Designing a minibinder against ribosomal protein bS16

The target is small ribosomal subunit protein bS16 from Planctomycetota.

Target sequence: MVRLRFKRFGRTHKPFYRLCAIDQRAPRDGAAIEELGWYDPTQQDPEKQTSLDVERIRHWVGTGAQPSETVSDLLVREGVLDKKTRKLVKG

Starting binder sequence: DLSDEDIDDLAIKIVLALVAAGIKNLGEFFVFVREMMKRAAKVDPEETARRMEEFIKEIRENANDKKKVRRIMREVEEFLEKLARLSQ

Structure prediction before any mutation:
């Protein structure tokens, strides 16, 4: 089973998160299947806060990958998942 | 026990809830909450997680009342400082 989750990246005072597709059987510190973007919660400028590979994210979710609740929240904010259903927005 | 991943998830969840409530400039708050949760979790990981989930729920339930949301933010800070102080 593939999961979508954040992996912490960067320094303690400047946390930076990479959105990753991960095989749930893989070791916690193991390599991601695919890196799908990044998220910097400390940025005020929306263009510097996130960068998502929406097409690859839609692919993984469409094949049954499970986003963590936190990833799902970000994907809803970015318009990739529907707020009510938590499923891919059609179109 | 709270892993670093659990702590990161909670910190991201609370900031996303605050953004949804219209609160801006949350970088310093995120760093504070994440660092203090690391200390608080050394004292009482279950209480840290339980209270943080409750705060997140309260923010979501009051998202259209910025005054209440900012009060909840102060309560988060106070809770974490109080519990983290016991980590000495």
């Amino acid at each position: 089973m593939v999961r979508l989750r954040f992996k912490r990246f960067g320094r303690t005072h400047k946390p930076f998160y990479r959105l990753c597709a991960i095989d749930q059987r893989a070791p916690r510190d193991g390599a991601a299947i695919e890196e799908l973007g990044w998220y910097d919660p400390t940025q005020q400028d929306p263009e510097k806060q996130t960068s998502l590979d929406v097409e690859r994210i839609r692919h993984w979710v469409g094949t049954g990958a499970q986003p963590s609740e936190t990833v799902s929240d970000l994907l809803v904010r970015e318009g990739v998942l529907d707020k009510k259903t938590r499923k891919l927005v059609k179109g | 026990d709270l892993s670093d991943e659990d702590i990161d998830d909670l910190a991201i969840k609370i900031v996303l809830a605050l953004v949804a409530a219209g609160i801006k400039n949350l970088g310093e708050f995120f760093v504070f909450v994440r660092e203090m949760m690391k200390r608080a979790a050394k004292v009482d990981p279950e209480e840290t997680a339980r209270r943080m989930e409750e705060f997140i729920k309260e923010i979501r339930e009051n998202a259209n009342d910025k005054k209440k949301v900012r009060r909840i933010m102060r309560e988060v800070e106070e809770f974490l400082e109080k519990l983290a102080r016991l980590s000495q």

All the structures and outcomes described here are computed predictions, and none has been checked by experiment.

The first step is V31I/R34V/R60E. On the binder's helix 2, V31 grazes target H13, P15 and T42, and R34 lies against the like-charged target R8. On helix 3, R60 forms a salt bridge with target D73. Judged against the starting design, the predicted effect on binding is neutral. I31 settles onto T42 and binder D8 pairs with R8, but E60 loses the D73 bridge, so gains and losses may cancel. The starting design remains the baseline.

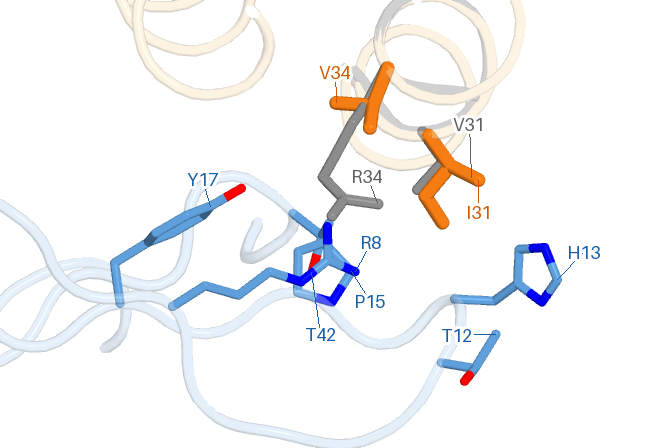
R34V and V31I near target R8, H13, P15 and T42, with old side chains in gray, new ones in orange and target residues in blue. Here and below, any dashes link polar atoms that lie close in one sampled model; only those that persist from model to model count as bonds in the text.

Next is V19Q, on helix 1, where the valine only brushes target R77. The variant is predicted to enhance affinity and becomes the baseline. Glutamine rests against R77 and hydrogen bonds to it, probably because the longer side chain brings an acceptor within reach of the guanidinium group.

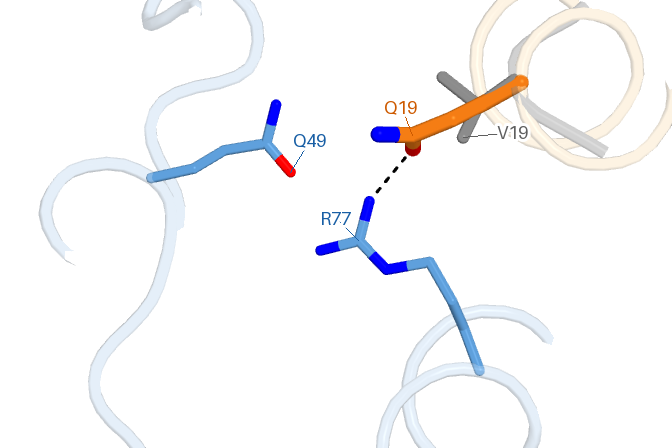
V19Q with target Q49 and R77.

D8Y/G27A/R34E replaces an aspartate hydrogen bonded to target Y17, a glycine skimming target P41 and T42, and the arginine beside target R8. With these replacements, binding is likely to be comparable, and the baseline stays. Y8 lies against R8 and Y17, A27 meets T42, and E34 pairs with R8 and hydrogen bonds to Y17. Binder L16 and Q19 lose their packing against target R77, however, which may offset the better charge match.

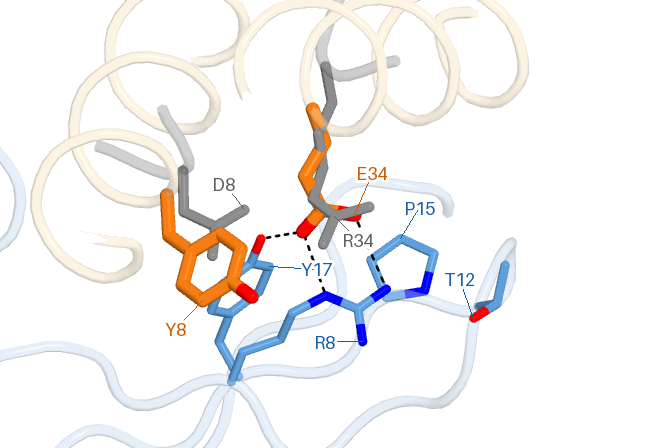
R34E and D8Y with target R8, P15 and Y17.

V15Q changes a helix 1 valine in slight contact with target Y39. For modelled binding it is neutral, and it is set aside. The glutamine hydrogen bonds to Y39 and the backbone of target P41, while binder Q19 loses its packing against target R77. The new bonds may only repay the cost of taking an amide out of water.

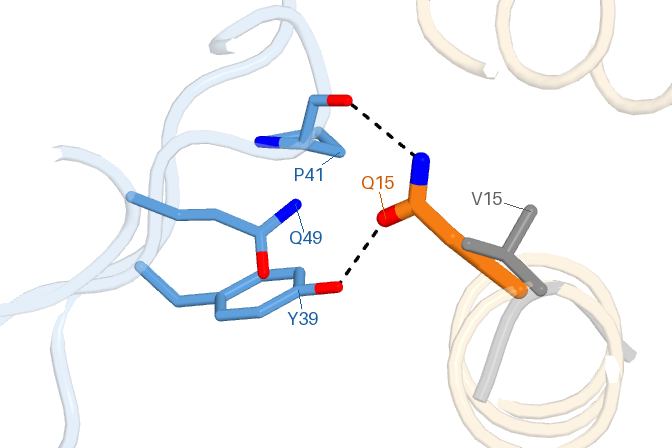
V15Q with target Y39, P41 and Q49.

In D4E/M36R/R60K, neither D4 nor M36 has a lasting target contact beforehand, while R60 bridges to target E69 and D73. The computed effect on binding is an improvement, and all three enter the baseline. E4 forms a salt bridge with target R8, and R36 stays off the interface. K60 keeps the D73 bridge, gives up E69 and sits near the like-charged target R86. Glutamate's extra reach is a plausible source of the gain, but no variant isolates it.

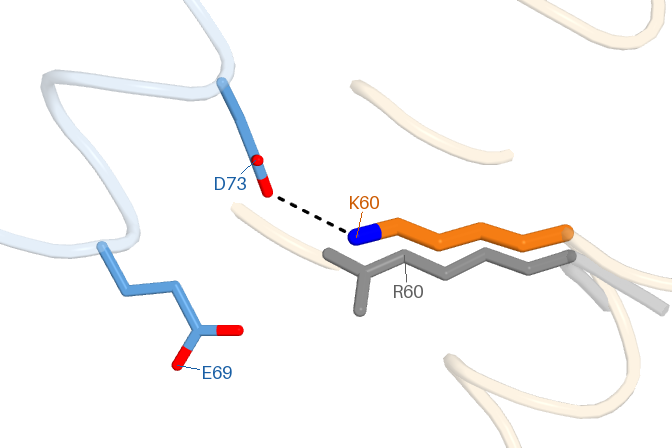
R60K with target E69 and D73.

V15Q returns on this baseline, where the valine still grazes target Y39. The variant is predicted to preserve affinity and is not kept. The hydrogen bonds to target Y39 and P41 reappear, and binder Q19 adds one to target Q49. Extra hydrogen bonds alone are evidently a poor guide to the outcome.

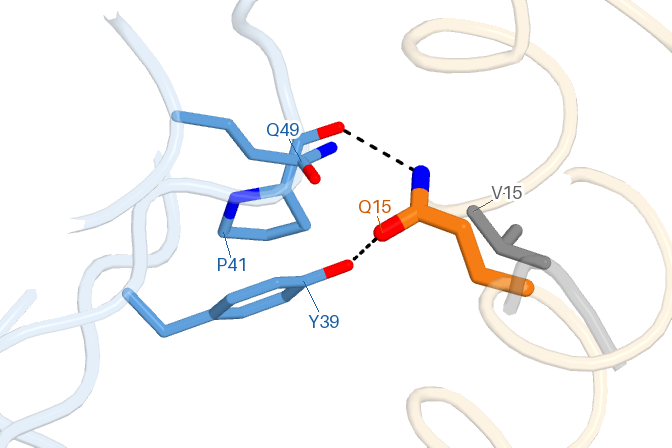
V15Q beside target Y39, P41 and Q49.

V31I now comes alone, replacing a valine that just reaches target T42. Binding is expected to be comparable, so valine stays. Isoleucine fits against target P15 and T42, but this patch may be too peripheral for an added methylene to matter.

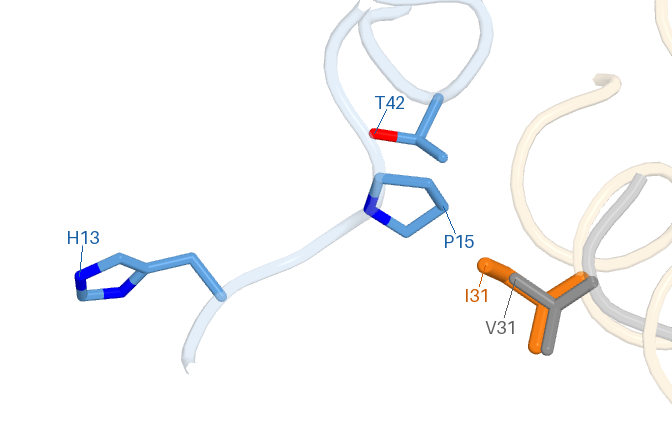
V31I with target H13, P15 and T42.

N25S alters a loop residue that leans on target Q44 and shares a backbone hydrogen bond with it. The replacement is neutral for predicted binding and is dropped. Serine also hydrogen bonds to Q44, which suggests that either small polar residue serves.

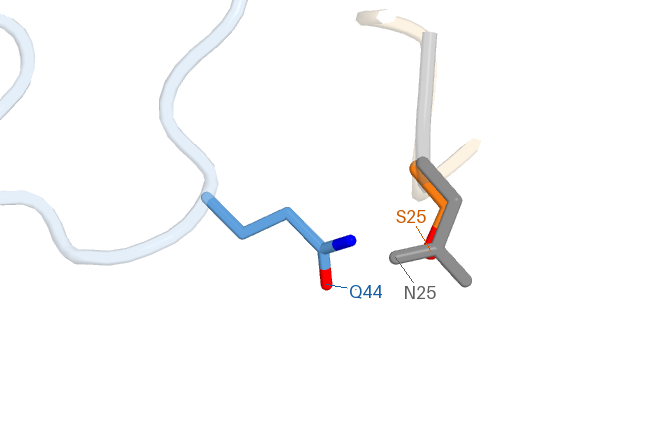
N25S with target Q44.

L16H replaces a helix 1 leucine nestled against target D73, L74 and R77. The predicted effect on binding is a large reduction, and leucine stays. Histidine hydrogen bonds to target Y39 and D73 and touches T70, but the leucine's packing is gone. Binder I12 also loses Y39, and K60 loses its D73 bridge. The site seems to need a nonpolar fit that polar bonds cannot replace.

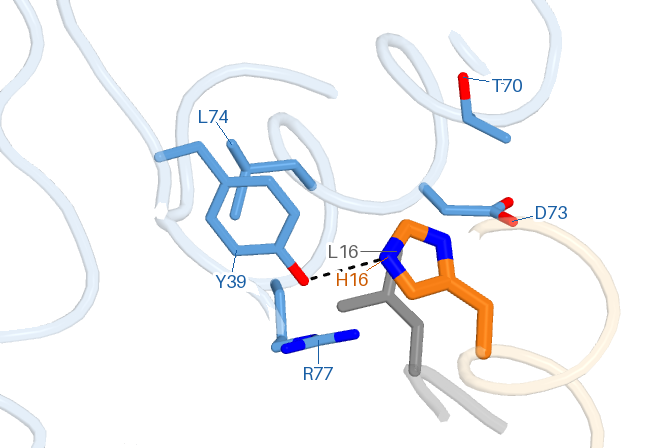
L16H with target Y39, T70, D73, L74 and R77.

F30L changes the helix 2 phenylalanine that sits against target P15, Y17 and P41. The variant is computed to lower affinity sharply and is discarded. Leucine still touches the prolines but loses Y17, probably because it lacks the ring's reach and flat face.

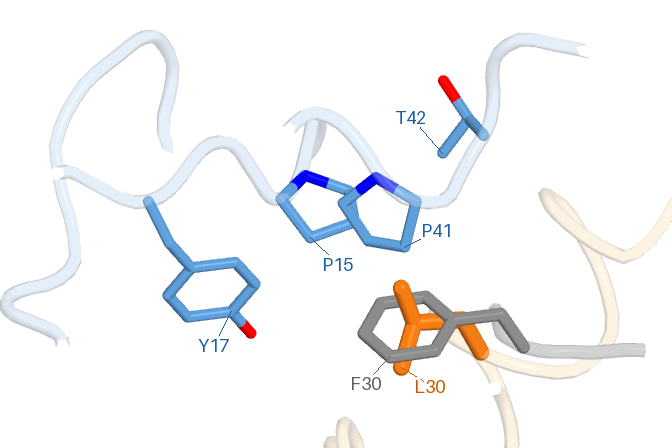
F30L with target P15, Y17 and P41.

L16P revisits the leucine lying against target D73, L74 and R77. With proline there, binding is expected to be far poorer, so the baseline stands. P16 makes no lasting target contact and the binder shifts, breaking the Q19 hydrogen bond to R77 and the K60 bridge to D73. Like histidine, proline forfeits the leucine's packing, and with no backbone NH it probably disturbs the helix as well.

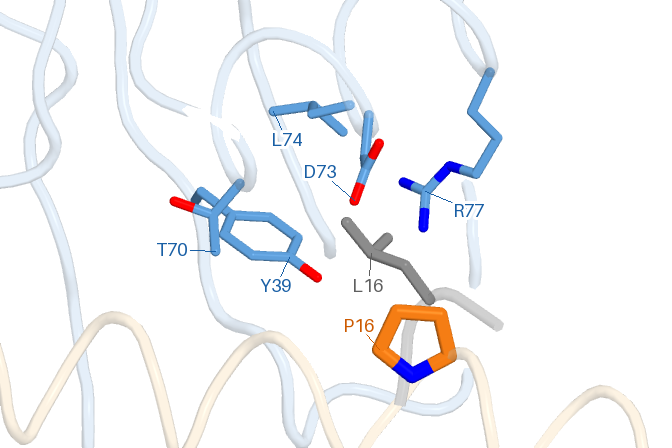
L16P with target T70, D73, L74 and R77.

F30W puts a larger ring where phenylalanine meets target P15, Y17 and P41. For predicted binding this is strongly detrimental, and phenylalanine is retained. Tryptophan keeps those partners and adds target T42, so the contacts do not explain the result. Taken with F30L, it suggests a site particular about size and shape.

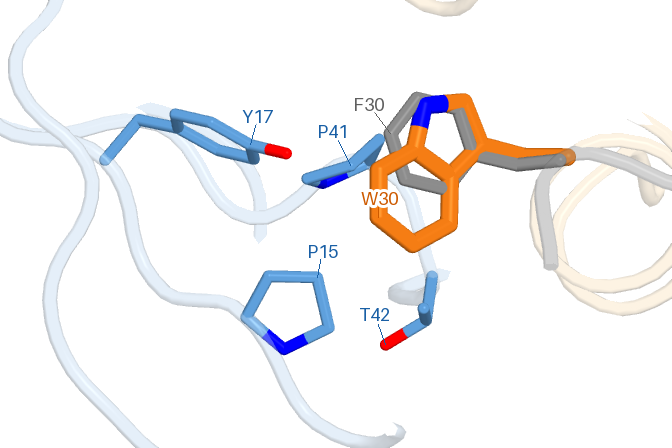
F30W with target P15, Y17, P41 and T42.

K13H replaces a helix 1 lysine that bridges to target E69 and rests on T70. Against the baseline, the modelled effect on binding is an improvement, and histidine is carried forward. It lies against E69 and T70 and hydrogen bonds to target T70 and D73. Binder D9 also gains a hydrogen bond to T70, while L16 trades target R77 for T70. A compact polar ring may suit this target helix better than a flexible charge does.

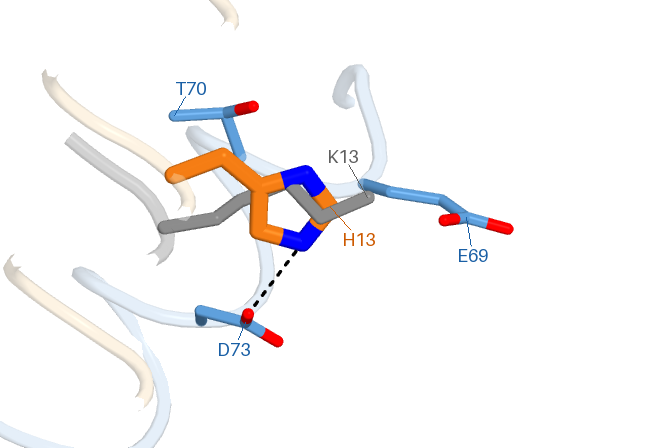
K13H with target E69, T70 and D73.

S3Q changes a loop serine hydrogen bonded to target R28. The variant is predicted to preserve affinity, and serine stays. Glutamine only brushes R28, so the lost bond, close to the binder's N-terminus, probably contributes little.

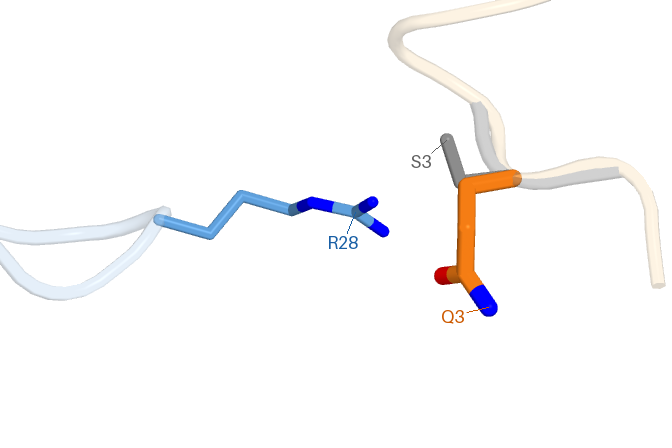
S3Q with target R28.

The next step repeats F30L on the current baseline, where the ring contacts target Y17 and P41. Binding is likely to be much poorer, and the replacement is rejected. Leucine again touches target P15 and P41 but misses Y17, supporting the idea that phenylalanine's fit against this tyrosine matters.

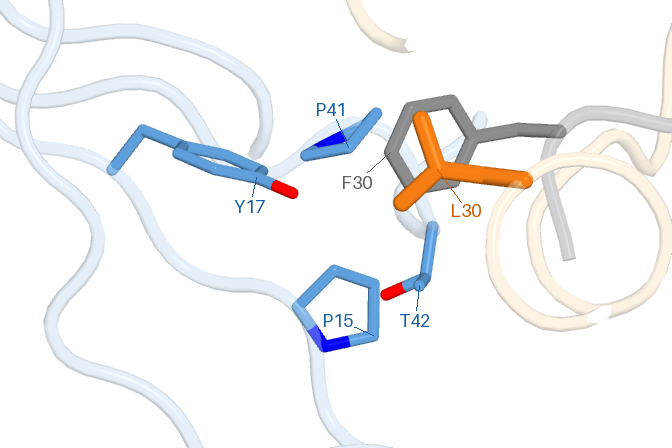
F30L beside target P15, Y17 and P41.

M73R changes a methionine on the binder's helix 4 that has no persistent contact with the target. It is neutral for computed binding and is not adopted. Arginine also stays clear of the target, which presumably explains the result.

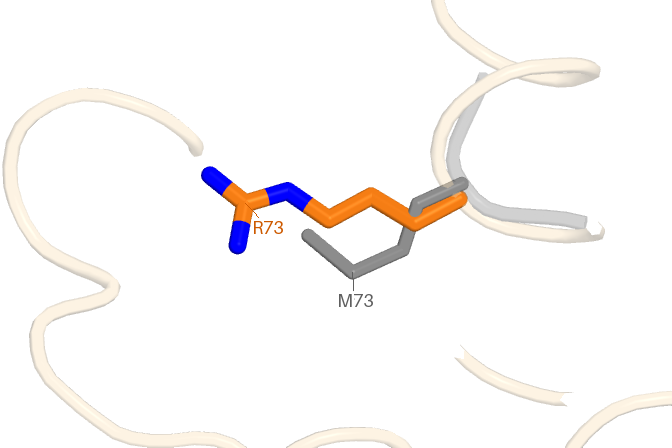
M73R, with no target residue close enough to be drawn.

The best design overall carries D4E/K13H/V19Q/M36R/R60K. It is predicted to bind far better than the starting design, and its interface is modelled with confidence.

Final binder sequence: DLSEEDIDDLAIHIVLALQAAGIKNLGEFFVFVRERMKRAAKVDPEETARRMEEFIKEIKENANDKKKVRRIMREVEEFLEKLARLSQ

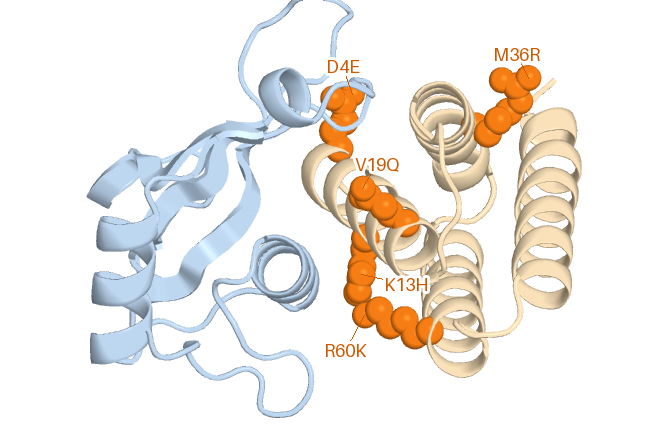
The final complex, with the target in pale blue, the binder in pale orange and side chains that differ from the start as orange spheres.

Against bS16, the predictions favor a closely fitted nonpolar center: leucine at binder position 16 against target T70, D73 and L74, and phenylalanine at 30 against target Y17 and P41. Binder I12 contacts target F6, Y17, Y39 and T70 and looks like part of this center, though no step varies it. Around it, they favor histidine at 13 to hydrogen bond with target T70 and D73, and glutamine at 19 to reach target R77. Glutamate at 4 and lysine at 60 complement target R8 and D73, but their benefit appears only together with M36R.

The replacements to avoid are histidine or proline at binder position 16 and leucine or tryptophan at 30. Added contacts at 15 and 31, the swaps at 3, 25 and 73, and the combinations that remove the positive charge at 34 bring no clear predicted gain. The predictions favor keeping the central packing intact and refining the polar contacts along the target helix from E69 to R77.